# Editing a minibinder against a leucine-binding protein domain

The target is a leucine-binding protein domain-containing protein from Burkholderiales, or possibly one domain of it: MKTIAVVHESTLWGQEFAKSVEAYFKEFPEFQKSIVVGYQQGTADVTSEVQKLIAAKPDAVFHASYDAEAILFARTYKQYGFNPQGILAIGASFGSSAFRDALGADANYFFVREHWSRDLAARNPLVGQVAKMYRERYGKDMDGTPARAFTAMMVLADAVNRAKSTDPEKIREALVATDIKAADLIMPWEGVRFDKTGQNVLTRGIFVQTLDGTPKMVWPSDFAAAKFVWPRPAWR

The starting minibinder has 71 residues: MISLKALKFVLKNMSKENYKKILKDVFGVPEEELEKAYELSKIFEELFENFFDDDEEFSFKELLDRYFGKN

Here is the predicted structure of the unmutated complex.
Amino acid sequence: MKTIAVVHESTLWGQEFAKSVEAYFKEFPEFQKSIVVGYQQGTADVTSEVQKLIAAKPDAVFHASYDAEAILFARTYKQYGFNPQGILAIGASFGSSAFRDALGADANYFFVREHWSRDLAARNPLVGQVAKMYRERYGKDMDGTPARAFTAMMVLADAVNRAKSTDPEKIREALVATDIKAADLIMPWEGVRFDKTGQNVLTRGIFVQTLDGTPKMVWPSDFAAAKFVWPRPAWR
Amino acid sequence: MISLKALKFVLKNMSKENYKKILKDVFGVPEEELEKAYELSKIFEELFENFFDDDEEFSFKELLDRYFGKN
């Protein structure tokens, strides 16, 4: 039985995110909620929040917010010796180049939920080919923003082509009928199929872990580029 | 399947604001990245023009086959 503490911004969105994360982990009966710790957005000091985490001794911490304060938390964790078995985040800040630059080796072993990784090429060679094309054309490594822009363009053009018409209503009908298979995508999704609200019901995320200074896809395991490290090593 | 004619229609006839809204609401592009993502969509269209005629239908695989070529 592993206990998970949830850390969130003390905002309405942060509180709702924390509830959503708790519901997500109910699918994993080996996990139980420890404590839920809120913090003020824009705070310069999270000592009291970290002291609560130390006292609760959770096996893992999940940061369920967009958290501009990722560097502050990581530094405070190290300062007070808080080292649970795992630290995971939804917020991309824990995986950003700014985070890695500020923390150096201390950025290692944080898990971050991501929308896309070049490491998806192990699952689908199309990903590697598109990423190579992008790199050659623009001199930069592809990331989740160009990946989603590429995918959006494909989905919209596919719908217009299937509509065989410039009539907006026929284009809308074709969009509603979208059915794109995972093999034709560079995203980690199971496909593209919209529900009645217009949301793709086949989305799926990934987790990366920073290993030796580099974010590596470690979940889902089928095409992971590296084996994840759990529990966290001691702080250096 | 897509075609350049369809892609050009989307980019010509959808306002920048509406396209950004789709990128945000449907494809999950964060607010601060929307301008970049919109510009990248236009740049991807330019890439497709280099390899296909306007009315030619193609898949992503066909695009990549032409881009990387077989000698």
């Amino acid at each position: 039985m592993k206990t998970i503490a949830v850390v969130h911004e003390s905002t309405l969105w942060g509180q709702e995110f924390a509830k959503s994360v708790e519901a997500y982990f109910k699918e994993f009966p080996e996990f139980q909620k420890s404590i839920v710790v809120g913090y003020q957005q824009g705070t310069a000091d999270v000592t009291s929040e970290v002291q609560k985490l130390i006292a609760a001794k959770p096996d893992a911490v999940f940061h369920a917010s967009y958290d501009a304060e990722a560097i502050l938390f990581a530094r405070t964790y190290k300062q007070y010796g808080f080292n649970p078995q795992g630290i995971l985040a939804i917020g991309a800040s824990f995986g950003s180049s700014a985070f890695r630059d500020a923390l150096g080796a201390d950025a290692n072993y944080f898990f971050v939920r991501e929308h896309w990784s070049r490491d998806l090429a192990a699952r689908n060679p199309l990903v590697g080919q598109v990423a190579k094309m992008y790199r050659e054309r623009y001199g930069k490594d592809m990331d989740g923003t160009p990946a989603r822009a590429f995918t959006a363009m494909m989905v919209l053009a596919d719908a217009v082509n299937r509509a065989k018409s410039t009539d907006p209503e026929k284009i809308r009908e074709a969009l509603v009928a979208t059915d794109i298979k995972a093999a034709d995508l560079i995203m980690p999704w199971e496909g593209v199929r919209f529900d009645k609200t217009g949301q793709n019901v086949l989305t799926r995320g990934i987790f990366v872990q920073t290993l030796d200074g580099t974010p590596k896809m470690v979940w889902p395991s089928d095409f992971a580029a590296a084996k994840f490290v759990w529990p966290r090593p001691a702080w250096r | 399947m897509i075609s350049l004619k369809a892609l050009k229609f989307v980019l010509k006839n959808m306002s920048k604001e509406n396209y950004k809204k789709i990128l945000k609401d449907v494809f999950g592009v964060p607010e601060e990245e929307l301008e970049k993502a919109y510009e990248l969509s236009k740049i991807f269209e330019e890439l497709f023009e280099n390899f296909f005629d306007d009315d030619e239908e193609f898949s992503f695989k066909e695009l990549l086959d032409r881009y990387f070529g077989k000698n």

The target site is mostly helical. Nonpolar residues such as L126, V130, M133, F150 and M153 share it with charged and polar ones, including R137, R148 and N161. Every structure and effect described here is a computer prediction, with nothing measured in a lab. Each step edits the best binder so far, called the template, and is compared with it.

## I43F

What happens when phenylalanine replaces I43 in binder helix 3, whose contacts are unknown because the starting design cannot be placed reliably?

Predicted binding is much stronger, and the edit enters the template. F43 lies against target R137 and Y138, where a flat ring plausibly suits the arginine's long side chain and the tyrosine's ring.

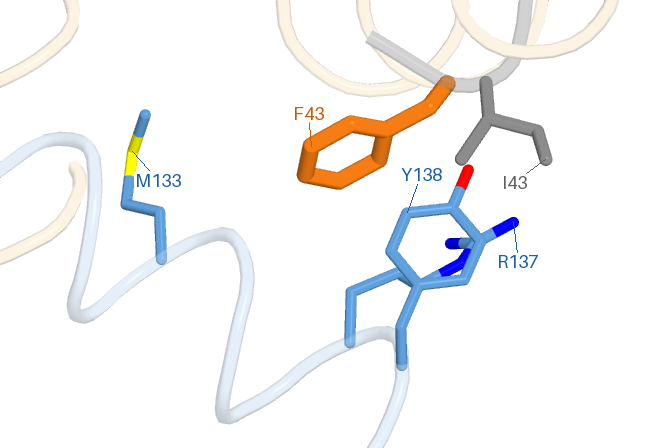
I43F beside target M133, R137 and Y138, with the old side chain gray, the new one orange and target residues blue. Each close-up shows one of several predicted models, with close polar atoms joined by dashes; the text goes by what most predictions agree on, which may be fewer bonds.

## L64V+F68E

In binder helix 4, L64 contacts target L126, Q129, V130 and M133, while F68 meets target Q129, K132 and M133. How do valine and glutamate compare?

The pair is predicted to impair binding and is dropped. V64 keeps only target L126, and E68 just grazes target Q129. Reduced nonpolar coverage is a likely cause, though the edits cannot be separated.

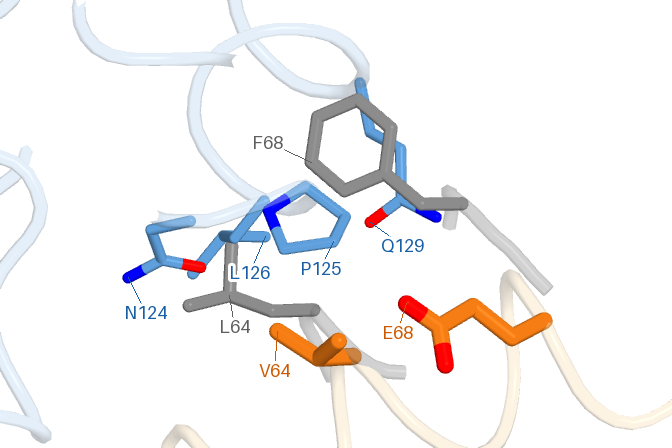
L64V+F68E near target N124, P125, L126 and Q129, with the old binder overlaid on the new placement.

## L40T

Binder L40, in helix 3, rests on target Y134, Y138 and P146. What does a smaller, more polar threonine do?

It is predicted to improve binding and joins the template. T40 keeps target Y134 and P146 and trades Y138 for A149. Binder S41 gains a hydrogen bond to the target A149 backbone, and binder F44 reaches target V130, suggesting that the shorter side chain lets the helix settle closer.

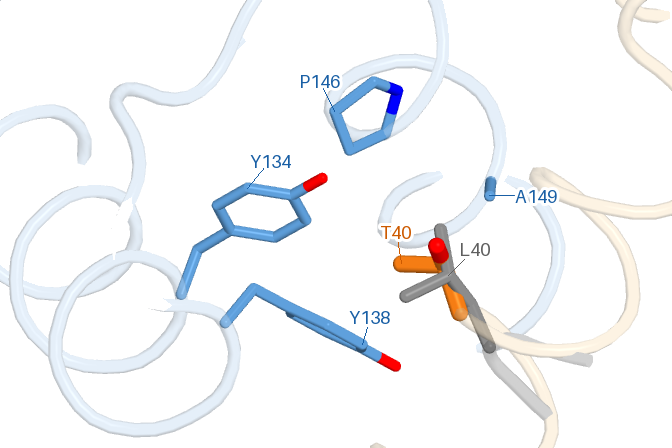
L40T among target Y134, Y138, P146 and A149.

## F43Y

Does adding a hydroxyl matter at binder F43, which lies on target R137 and Y138?

The edit is predicted to be about neutral, so the template keeps F43. Tyrosine meets the same partners, which suggests that the ring does the work and the hydroxyl is simply tolerated.

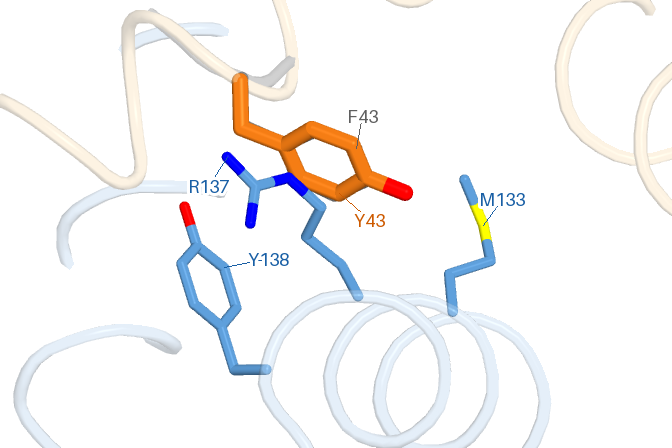
F43Y beside target M133, R137 and Y138.

## L23R

Binder L23, in helix 2, only brushes target A149 and A152. What follows if it becomes arginine?

Predicted binding is far weaker, and L23 stays. The variant has no reliable placement, so its contacts cannot be read. A long, charged side chain may fit poorly beside these alanines, or may disturb the binder's own fold.

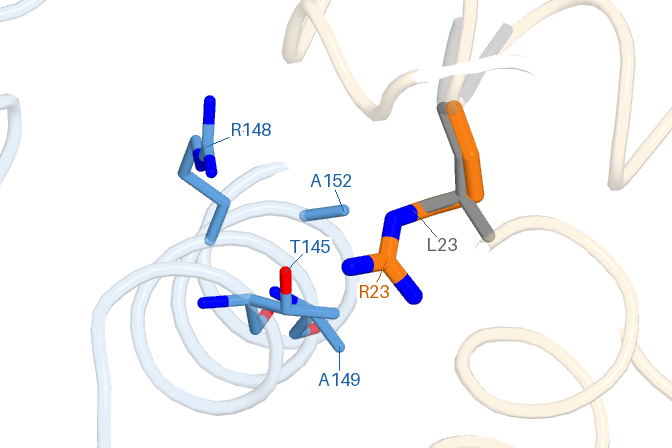
L23R near target T145, R148, A149 and A152, with the variant overlaid on the earlier design's placement.

## F43I

With T40 now present, what happens if binder F43, still against target R137 and Y138, returns to isoleucine?

The variant scores below the template and is set aside. I43 touches the same residues and binder E46 gains a salt bridge to target R137, but binder S41 loses its hydrogen bond to the target backbone. A branched side chain may seat the helix less well than a ring.

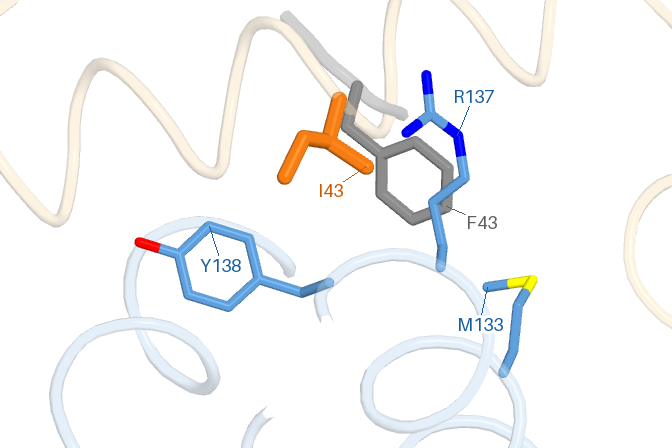
F43I beside target M133, R137 and Y138.

## D25E+K36E

Binder D25, in helix 2, hydrogen-bonds through its backbone to target Q199. Binder K36, in helix 3, forms a salt bridge with target D143 and contacts P146. What if both become glutamate?

The design is predicted to bind more tightly, and both edits are carried forward. E25 keeps the backbone bond, while E36 loses the salt bridge and only skims target Y134, K140, T145 and P146. Elsewhere, binder M1 gains a backbone hydrogen bond to target N161 and binder I2 meets target M154 and A157, as helix 1 sheds some contacts. These shifts do not clearly explain the gain, and neither edit can be credited alone.

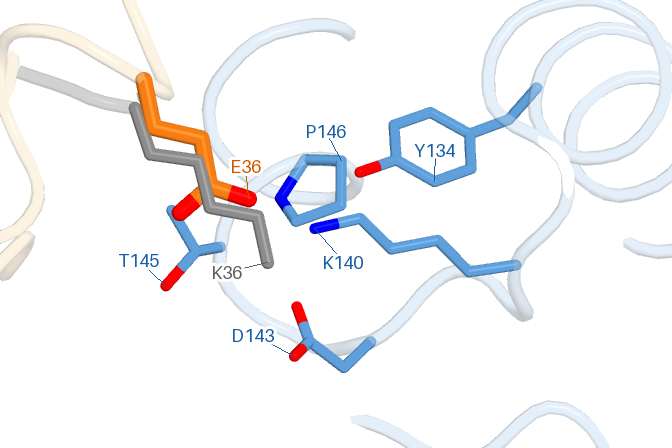
K36E among target Y134, K140, D143, T145 and P146.

## M1G

M1, in the binder's opening loop, hydrogen-bonds to target N161 through its backbone. What is the effect of removing its side chain?

Glycine is predicted to be deleterious, so M1 remains. The backbone bond survives, but binder Y19 loses its hydrogen bond to the target A149 backbone. A floppier terminus might be responsible, though the local contacts offer no explanation.

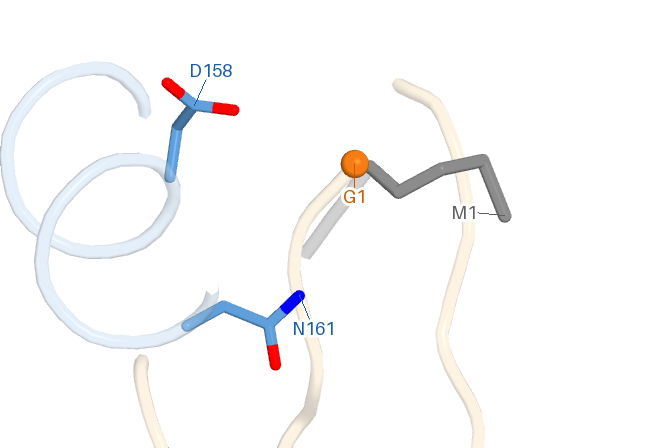
M1G beside target D158 and N161.

## F43A

How does alanine fare in place of binder F43, whose ring covers target R137 and Y138?

It scores far below the template and is not kept. A43 still touches target Y138 and adds a backbone hydrogen bond to it, but no longer reaches R137, and the binder's N-terminal contacts rearrange. A methyl group seems too small for this surface.

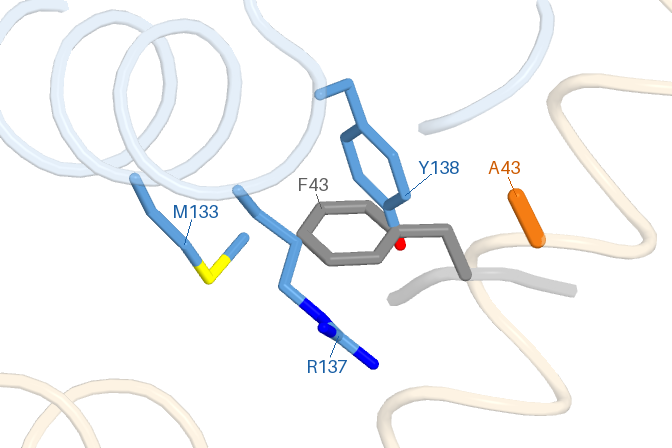
F43A beside target M133, R137 and Y138.

## E33W+F43Y

In binder helix 3, E33 touches and hydrogen-bonds to target T145, while F43 rests on target R137 and Y138. What do tryptophan and tyrosine do together?

They are predicted to impair binding severely, leaving the template unchanged. W33 touches target T145 without the hydrogen bond, and Y43 keeps the ring's usual partners. Since F43Y alone is about neutral on an earlier template, suspicion falls on the bulky tryptophan replacing a polar contact.

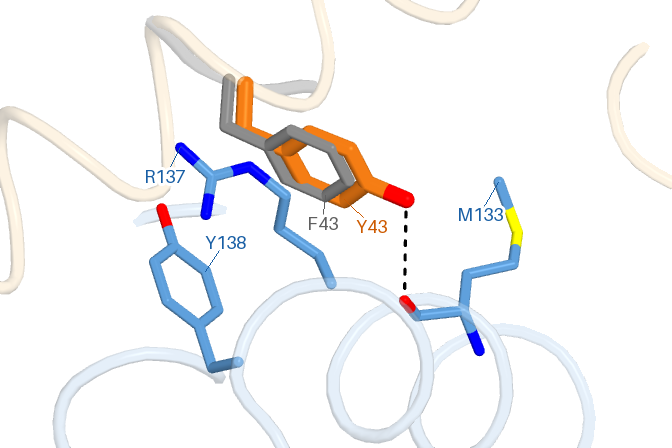
F43Y, from the paired edit, beside target M133, R137 and Y138.

## V29W

Binder V29 sits in the loop between helices 2 and 3, against target R148. What comes of putting tryptophan there?

The variant is predicted to bind much more weakly and is discarded. W29 spreads over target T145, R148 and A149, but binder Y19 loses its hydrogen bonds to the backbones of target A149 and M153. The large ring probably gains local contact by displacing other parts of the binder.

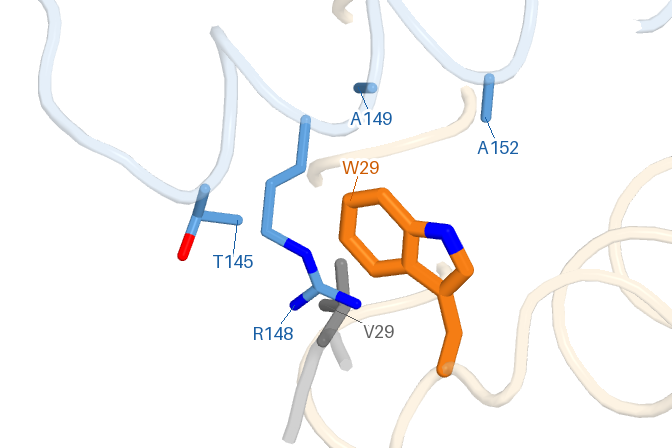
V29W among target T145, R148, A149 and A152.

## M1R

What if binder M1, with its backbone bond to target N161, becomes arginine?

Predicted binding is much weaker, and the template retains methionine. R1 loses that bond and only grazes target K164, while binder I2 leaves target M154 and D158. A positive charge near the lysine may push the terminus away, although the glycine result suggests that losing methionine has a cost of its own.

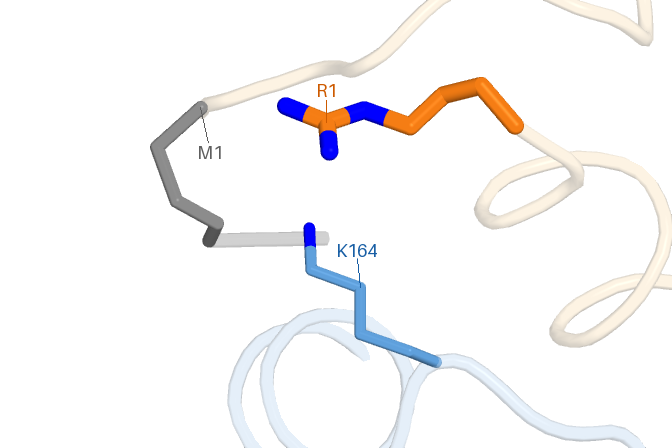
M1R near target K164, with the old binder overlaid on the new placement.

## F44A

Binder F44, in helix 3, nestles among target V130, M133, F150 and M153. How does the design respond to alanine?

The edit is predicted to be strongly deleterious, so F44 stays. A44 retains target F150 and M153 but falls short of V130 and M133, probably leaving a gap over this hydrophobic patch.

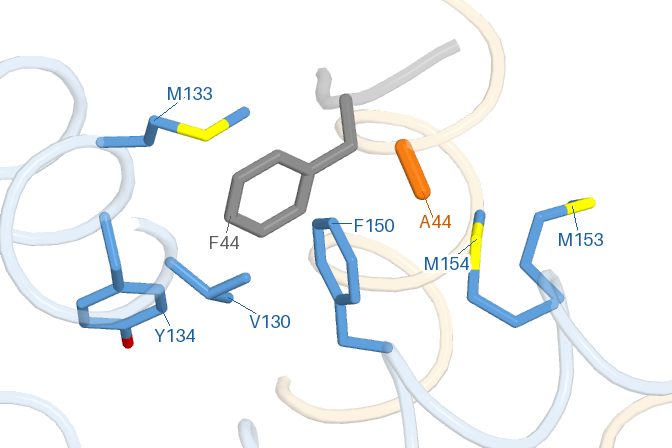
F44A among target V130, M133, Y134, F150, M153 and M154.

## F68M

Binder F68, in helix 4, lies along target Q129, K132 and M133. Does methionine make a difference?

Predicted binding is essentially unchanged, and the template keeps F68. M68 contacts only target Q129, so the ring's other contacts appear dispensable. The earlier L64V+F68E loss may therefore reflect the shorter valine or the added charge more than the missing ring.

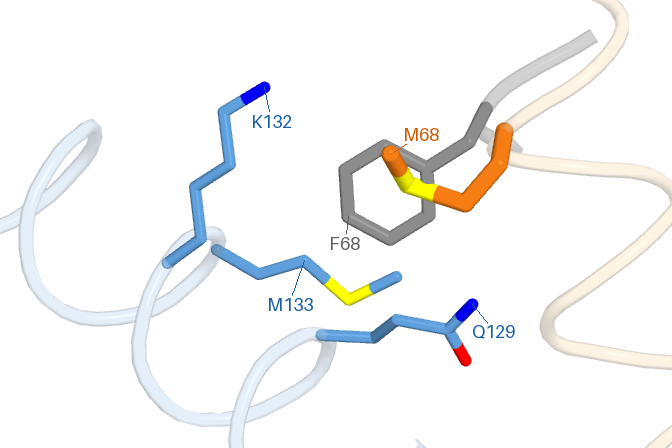
F68M beside target Q129, K132 and M133.

## L7V+F60L

Binder L7, in helix 1, touches target M153 and A157. Binder F60, in helix 4, sits among target L126, V130, F150, M154, D184 and I186. What happens with valine and leucine in their places?

The pair is predicted to bind more weakly and is not adopted. V7 keeps only target M153, and L60 loses target V130, D184 and I186. Smaller side chains likely fill this surface less completely, but each edit's share is unknown.

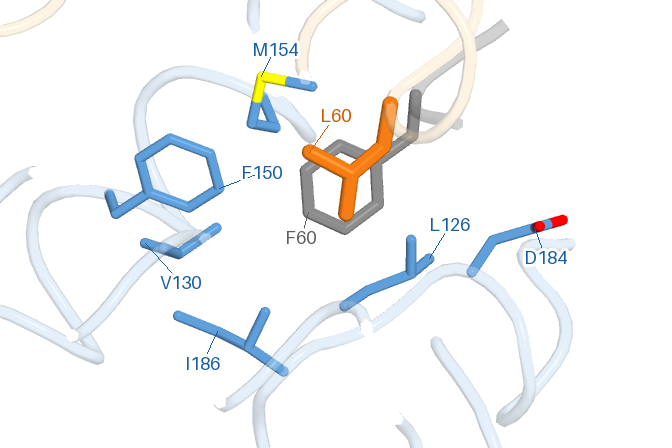
F60L among target L126, V130, F150, M154, D184 and I186.

## D25E+K36E+L40T+I43F

The best design overall carries these edits, has a confidently modelled interface and scores far above the start: MISLKALKFVLKNMSKENYKKILKEVFGVPEEELEEAYETSKFFEELFENFFDDDEEFSFKELLDRYFGKN

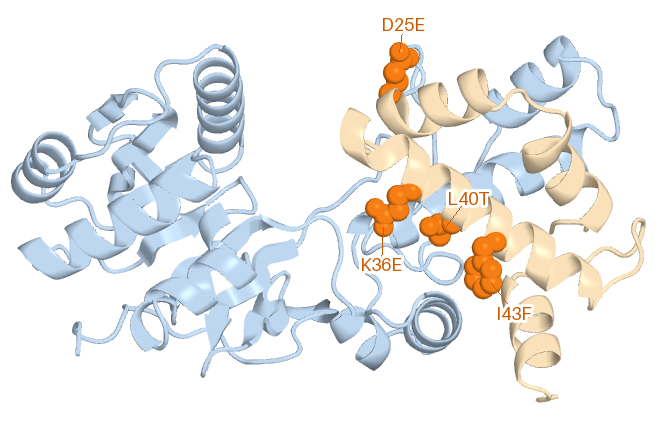
The whole final complex, with the target pale blue, the binder pale orange and side chains that differ from the start as orange spheres.

## What this target wants

The predictions favor large hydrophobic side chains over target L126, V130, M133, F150 and M153. Binder F44 has the clearest support, while the evidence for L7, F60 and L64 comes from paired edits. Binder position 43 does best with an aromatic ring, phenylalanine or tyrosine, against target R137 and Y138, whereas position 68 accepts methionine as well as phenylalanine.

Around this core, the predictions favor a compact threonine at binder position 40, methionine at position 1, and glutamates at 25 and 36 taken together. Hydrogen bonds from binder Y19 and S41 to the target backbone look worth preserving, as does the one from binder E33 to target T145. The predictions argue against shrinking the central hydrophobic residues, placing arginine at binder position 1 or 23, and putting tryptophan at 29 or, probably, 33.